Mutations in a minibinder against a putative ubiquitin-conjugating enzyme E2

The target, a putative eukaryotic E2 enzyme: MSEVIVPRSFRLLDELERGQKGNVSEGVSFGLESADDITLSNWSCTIFGQPGTVFENRIYSLTIFCDDNYPDSPPTVKFDTKIEMSCVDNCGRVIKNNLHILKNWNRNYTIETILISLRQEMLSSANKRLPQPNEGEVYSNN

The starting binder, of 77 residues: NKKLSFEELKEELKKVIKENPEATSADEILMPFYFKHKELIEQLDEELIREVFEDDEELAEEVVEDVKFLKKILRSN

The two are predicted to dock like this:
């Protein structure tokens, strides 16, 4: 047995343990939206805005949904805090084809990988000076 | 940190199985146990697992392997 395929549940448990113990990159956090979500499907995430950009000192909340095909397929990603960014539509959803790691998904990528990639997008020339909504505004349900 | 006796731990695993009758695979059985009793995972050993799953040797083997993996997750984080 040279290679073992990790089931979805155990992969997400490993990610949960990382997020709970704080073994994560600077400026991101992630955990379960509900502590009793045994399906490990709904994730509440945070990104701290990049210094030197229009996002500086802002805190962005996101929801990531991992369906039954995660990690073979990417999760869906939605900002709850309003943001103007080239990879985000006017409802807060991250556009798969506009974020390299979602477009070219690899099962070794994680929720943390996505959050880091979004933080890096803040530094791009397309985004770093892009006018933003008022700090702390959230998307409506409709 | 708290240790249960072999019989107490066996009883807890059987209780989780009864509470989740639609769970038929090793991971489906172990997920509710992990969420309820994460601290007890390290005490699960092969002898206990084979006693609990004595009427299904293939499932017992899968549970043994999955428990080894859960222990690895807990030890590496």
């Amino acid at each position: 047995m040279s290679e073992v395929i990790v089931p979805r549940s155990f992969r997400l448990l490993d990610e949960l343990e990382r997020g709970q113990k704080g073994n994560v990159s600077e400026g991101v956090s992630f955990g379960l939206e509900s502590a009793d979500d045994i399906t490990l499907s709904n994730w509440s995430c945070t990104i701290f805005g990049q210094p030197g950009t229009v996002f500086e000192n802002r805190i962005y909340s996101l929801t990531i949904f991992c369906d039954d095909n995660y990690p073979d397929s990417p999760p869906t990603v939605k900002f709850d805090t309003k943001i103007e960014m080239s990879c985000v539509d006017n409802c807060g959803r991250v556009i798969k084809n506009n974020l390299h790691i979602l477009k070219n998904w690899n099962r070794n990528y994680t929720i943390e990988t996505i959050l880091i990639s979004l933080r890096q997008e803040m530094l791009s020339s397309a985004n770093k000076r892009l006018p933003q909504p008022n700090e702390g505004e959230v998307y409506s349900n409709n | 940190n708290k240790k249960l006796s072999f019989e107490e731990l066996k009883e807890e695993l059987k209780k989780v199985i009864k509470e989740n009758p639609e769970a038929t695979s090793a991971d489906e059985i172990l997920m509710p146990f992990y969420f309820k009793h994460k601290e007890l995972i390290e005490q699960l050993d092969e002898e206990l697992i084979r006693e609990v799953f004595e009427d299904d040797e293939e499932l017992a083997e899968e549970v043994v392997e999955d428990v080894k993996f859960l222990k690895k997750i807990l030890r590496s984080n």

The site comprised a target helix bearing S9, F10, L13, D14 and E17, the segment just before it, and a neighbouring, largely nonpolar patch formed by L32, I38 and L40. The binder approached mainly with its second and fifth helices. All structures and outcomes here were computed, and none was measured. Each variant was built on the running best, initially the starting binder, and compared with it.

1. E54K+E62D changed two binder glutamates, in a loop and in helix 5, that had no stable contact with the target. The pair was predicted to be neutral and was not kept. Neither replacement engaged the target, which probably explains why even a charge reversal was tolerated.

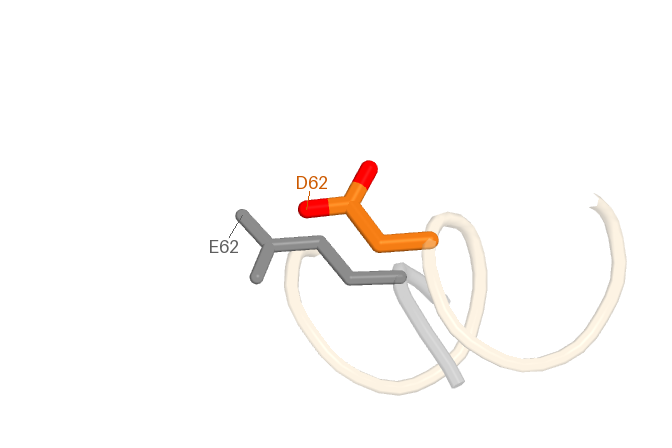
E62D, with no target residue near enough to draw; close-ups show the old side chain in gray, the new one in orange and target residues in blue. Throughout, dashed lines are the polar contacts of just the one model drawn; only those that persist from model to model count as bonds in the text.

2. In D27Q+N77V, the original aspartate had rested against target F10, while the terminal asparagine had hydrogen-bonded to target D14, lain against E17 and made a backbone hydrogen bond with K21. The variant was inferior by the score and was discarded. Q27 added contact with target P7 and a hydrogen bond to S9, but V77 only grazed the target. Valine has no polar side-chain group, and the bonds lost at the terminus may have outweighed the gain.

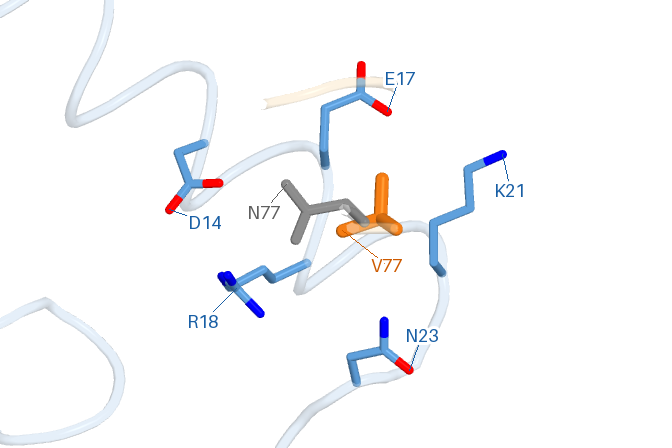
N77V beside target D14, E17, R18, K21 and N23.

3. D27E+F69I altered two residues that touched target F10, with F69 also reaching V6. This combination was predicted to be beneficial and became the running best. E27 exchanged its ring contact for a hydrogen bond to target S9, while I69 remained against F10. An extra methylene plausibly brought the carboxylate within reach of the serine, although neither mutation was tested alone.

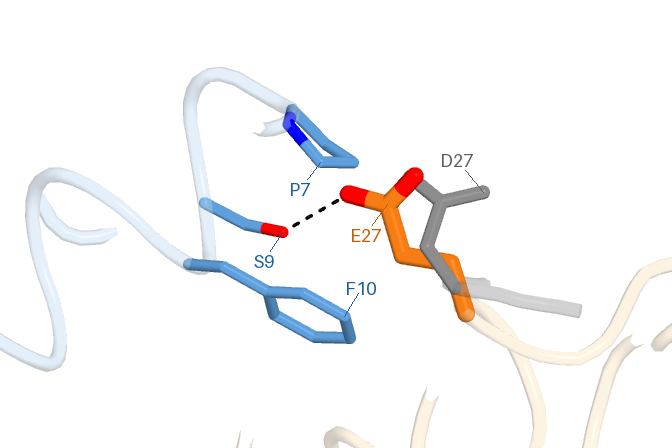
D27E near target P7, S9 and F10.

4. E27L+K38Y+I69L+N77Y replaced the binder's partners for target S9 (E27), E17 and Q20 (K38), F10 (I69), and D14, E17 and R18 (N77). The set was predicted to be strongly deleterious and was dropped. No reliable model of the complex emerged. Removing a carboxylate, a salt-bridging amine and an amide together may have cost too much polar recognition, but no single cause could be identified.

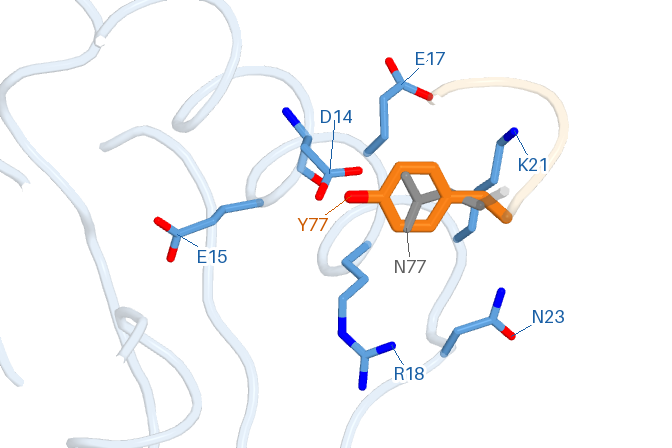
N77Y, overlaid on the earlier design's pose, with target D14, E15, E17, R18, K21 and N23.

5. S25T+E51D made conservative substitutions in a loop and in helix 4, where neither residue had lasting contact with the target. The score was essentially unchanged, and the running best stood. Both new residues stayed out of the interface. Binder L74 lost its contact with target E17, apparently at little cost.

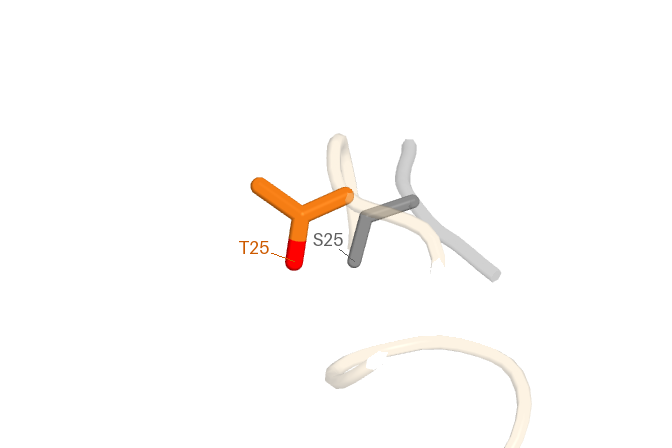
S25T, with no target residue close enough to be shown.

6. M31I+P32H+V63A+E65R combined two interface positions with two outside it. M31 had lain across target S9, F10, L13, I38 and L40, and P32 had touched I38. Superior by the score, the variant was carried forward whole. I31 kept the methionine's partners except L40, H32 still met target I38, and A63 and R65 stayed clear. Binder E27 gained contact with target P7 and a bond to the S9 backbone, and binder L30 reached F10, although binder K38 lost its bond to target Q20. A stiffer side chain at 31 and removal of a helical proline may have seated helix 2 better, but their contributions were not separated.

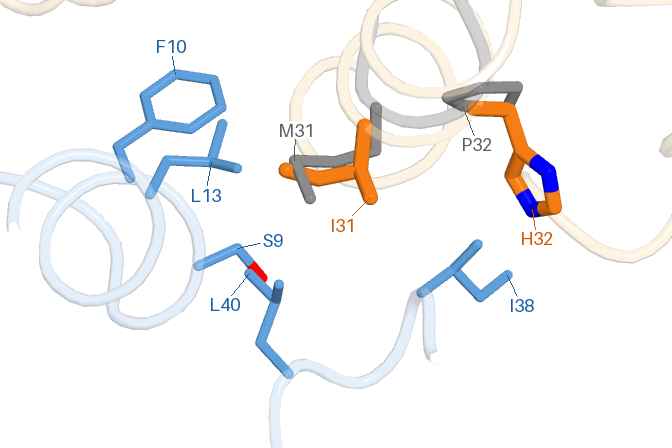
M31I+P32H against target S9, F10, L13, I38 and L40.

7. F35H+D55E paired a mutation in helix 2 with one in a loop away from the interface. F35 had spread over target L32, D36, D37, I38 and L40. The predicted effect was strongly deleterious, and the variant was rejected. H35 retained only target I38, and E55 remained uninvolved. The smaller, more polar imidazole probably could not cover the patch as a phenyl ring did.

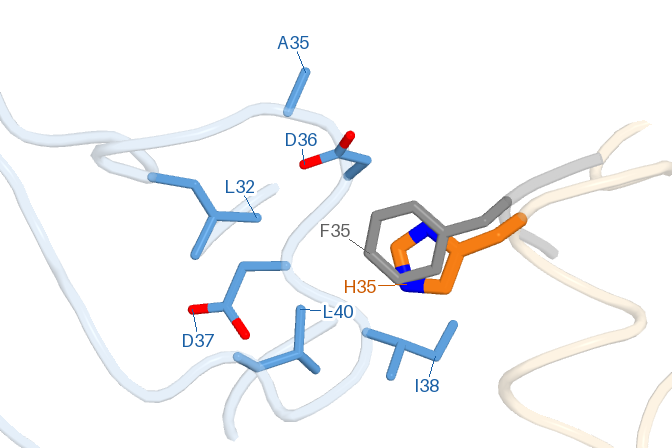
F35H facing target L32, A35, D36, D37, I38 and L40.

8. K38L+L70V replaced the lysine that formed a salt bridge with target E17 and a leucine that just brushed target F10 and L13. By the score this variant was far inferior, so it was set aside. Binder L38 found no stable partner, V70 settled against target F10, and binder I31 lost target L13. The missing charge pair was a likely cause, though the shorter side chain at 70 may also have disturbed the packing.

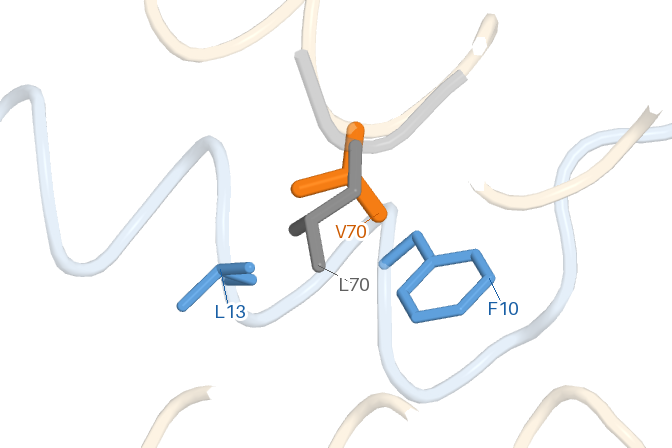
L70V next to target F10 and L13.

9. E27T+S76L acted on the glutamate that touched target P7 and bonded to both the side chain and backbone of S9, and on a serine that skimmed target D14. The pair was predicted to be deleterious and was not retained. T27 lay against target P7 and F10 without the S9 bonds, presumably being too short to make them, and L76 had no lasting contact. Binder R75 also came near target R18, a potentially repulsive pairing.

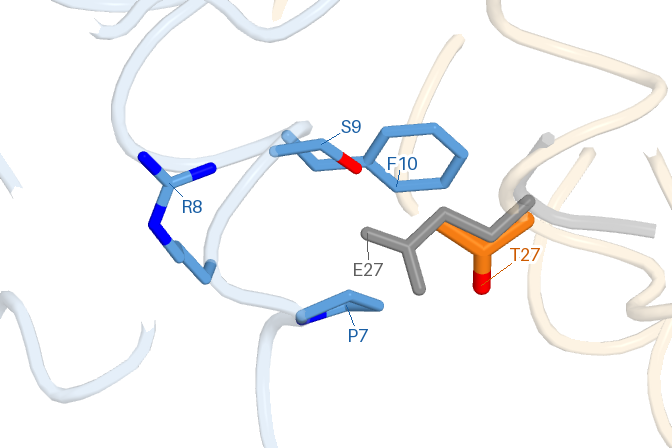
E27T with target P7, R8, S9 and F10.

10. With F35L+L74M, the residues replaced were the phenylalanine over the target's nonpolar patch and a leucine against target E17. The variant proved far inferior by the score, leaving the running best in place. M74 kept E17 and added a backbone hydrogen bond with target K21, but L35 touched only target I38, and binder E27 lost its bond to the S9 backbone. Hydrophobicity alone appeared insufficient at 35 without the breadth of the ring.

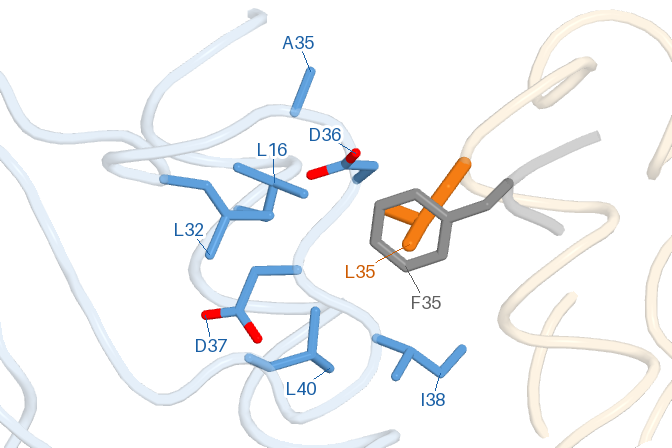
F35L among target L16, L32, A35, D36, D37, I38 and L40.

11. F35M+I73T+L74K+S76Q changed the same phenylalanine along with I73, which touched target F10 and D14, L74, which touched E17, and S76, which skimmed D14. A strongly deleterious effect was predicted, and none of the mutations was kept. K74 formed a salt bridge with target E17, but M35 held only I38, T73 lost F10, and Q76 made no stable contact. The new charge pair seemingly could not offset the loss of nonpolar packing in two places.

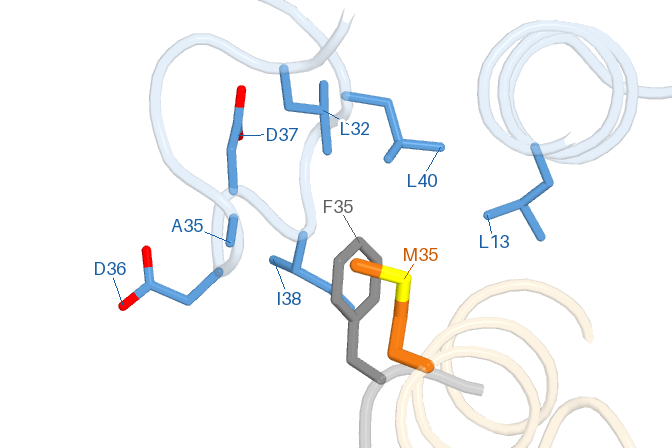
F35M near target L13, L32, A35, D36, D37, I38 and L40.

12. L30F+N77H replaced a leucine against target F10 and the terminal asparagine, which bonded with target D14 and K21 and touched E17. The result was superior by the score and became the running best. F30 stayed on F10, now ring against ring. H77 hydrogen-bonded to both the side chain and backbone of target D14 and lay against D14, E17, R18 and K21. Imidazole offers a flat surface as well as hydrogen bonding, which may suit this charged stretch, although F30 could share the credit.

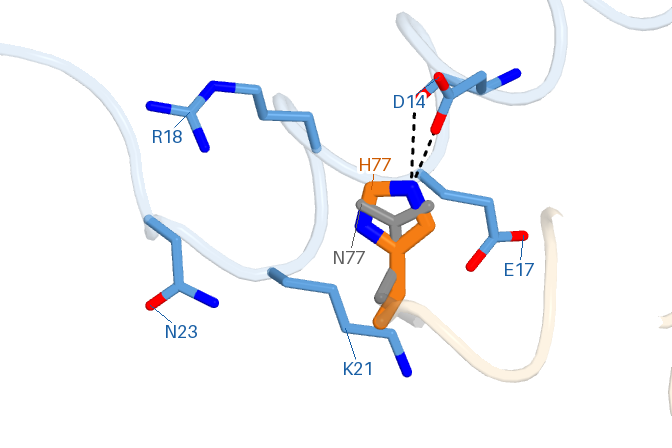
N77H alongside target D14, E17, R18, K21 and N23.

13. I31M+H77N restored two starting residues. I31 had touched target S9, F10, L13 and I38, and H77 had spanned target D14, E17, R18 and K21. The double reversion was predicted to be deleterious and was discarded. M31 regained target L40, but binder F35 lost target L32, and N77 lacked the bond to the D14 backbone and the contact with R18. This supported I31 and H77 as a pair without showing which mattered more.

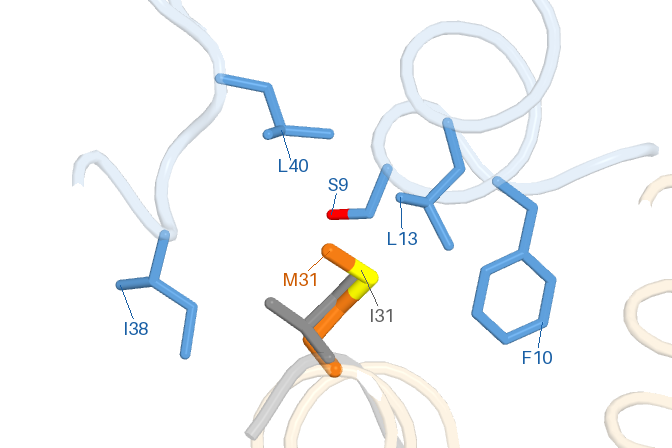
I31M with target S9, F10, L13, I38 and L40.

14. H32F+L70M enlarged the histidine against target I38 and lengthened the leucine against target F10. The variant was inferior by the score and was not adopted. F32 kept its partner and M70 added target L13, yet binder F30 lost F10, I31 lost L13, and H77 packed less against D14. The methionine may have displaced its neighbours, though the contacts did not settle the cause.

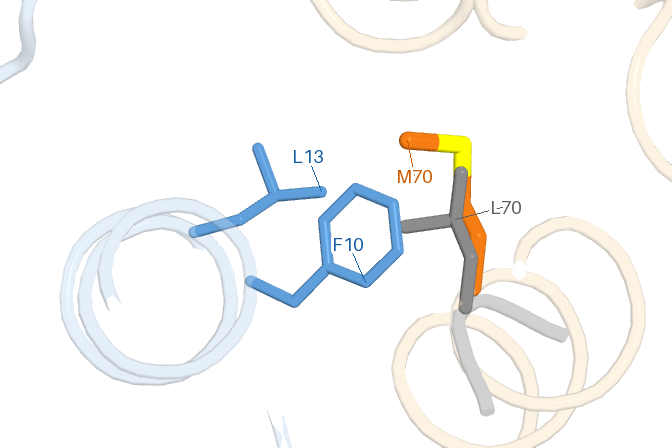
L70M beside target F10 and L13.

15. F30L+F35H replaced both phenylalanines of helix 2, the first against target F10 and the second against target L32, I38 and L40. The prediction was deleterious, and the running best was unchanged. L30 still met F10, whereas H35 again held only I38, and binder K38 approached the like-charged target K21. Poor coverage of the patch was the likely problem, as in variant 7.

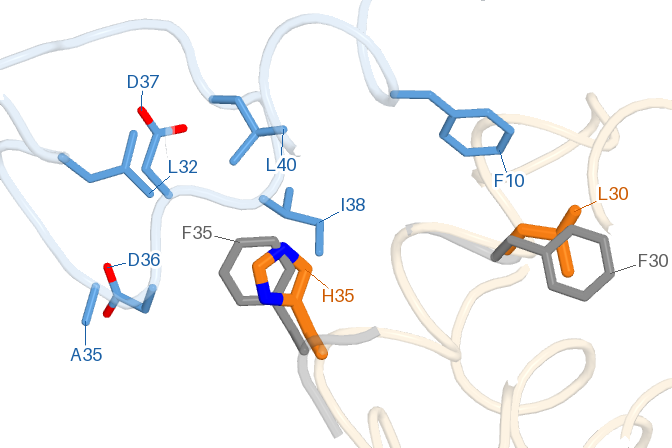
F30L+F35H with target F10, L32, A35, D36, D37, I38 and L40.

16. F30L+F35D+D66R+K72V changed those phenylalanines together with D66, which touched target F10, and K72, which lay outside the interface. Far inferior by the score, it was rejected. The complex could not be modelled with confidence. A carboxylate at 35 would face nonpolar side chains near target D36 and D37, probably an unfavourable setting, but the other mutations may have contributed.

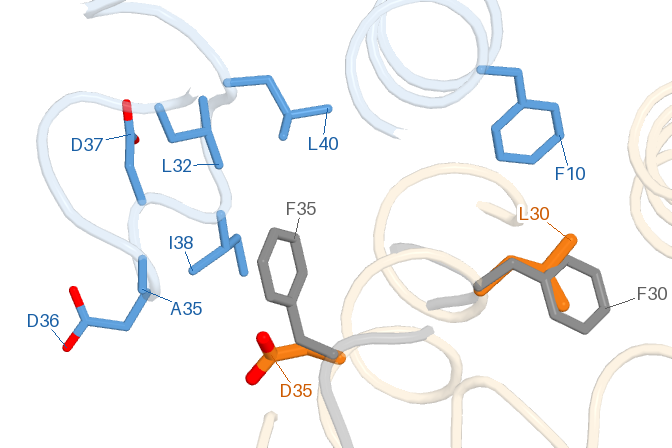
F30L+F35D, superimposed on the earlier design's pose, with target F10, L32, A35, D36, D37, I38 and L40.

The best design overall was variant 12, carrying D27E+L30F+M31I+P32H+V63A+E65R+F69I+N77H. It was far superior to the starting binder by the score, and its interface was predicted with confidence.

Its sequence: NKKLSFEELKEELKKVIKENPEATSAEEIFIHFYFKHKELIEQLDEELIREVFEDDEELAEEAVRDVKILKKILRSH

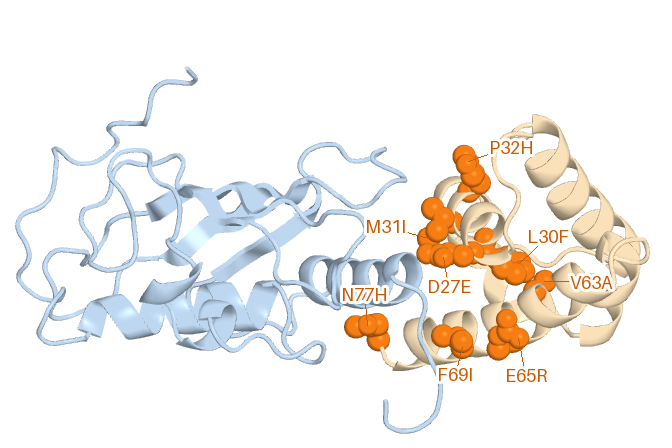
The final complex, with the target in pale blue, the binder in pale orange and side chains that differ from the start as orange spheres.

Against this target, the predictions favored a nonpolar centre with well-placed polar contacts at its edges. Binder F30, I31, I69, L70 and I73 surrounded target F10, and binder F35 covered target L32, I38 and L40. Every variant that replaced F35 fared worse, although each carried other mutations too. At the edges, the preferred binder residues were a glutamate at 27 long enough to reach target S9, a lysine at 38 and a tyrosine at 34 (never varied) for target E17, and a histidine at 77 for target D14. The predictions argued against smaller, aliphatic or charged residues at 35, against trading the polar anchors for hydrophobic side chains, and against adding a contact at the expense of its neighbours. Variants confined to positions outside the interface made little difference.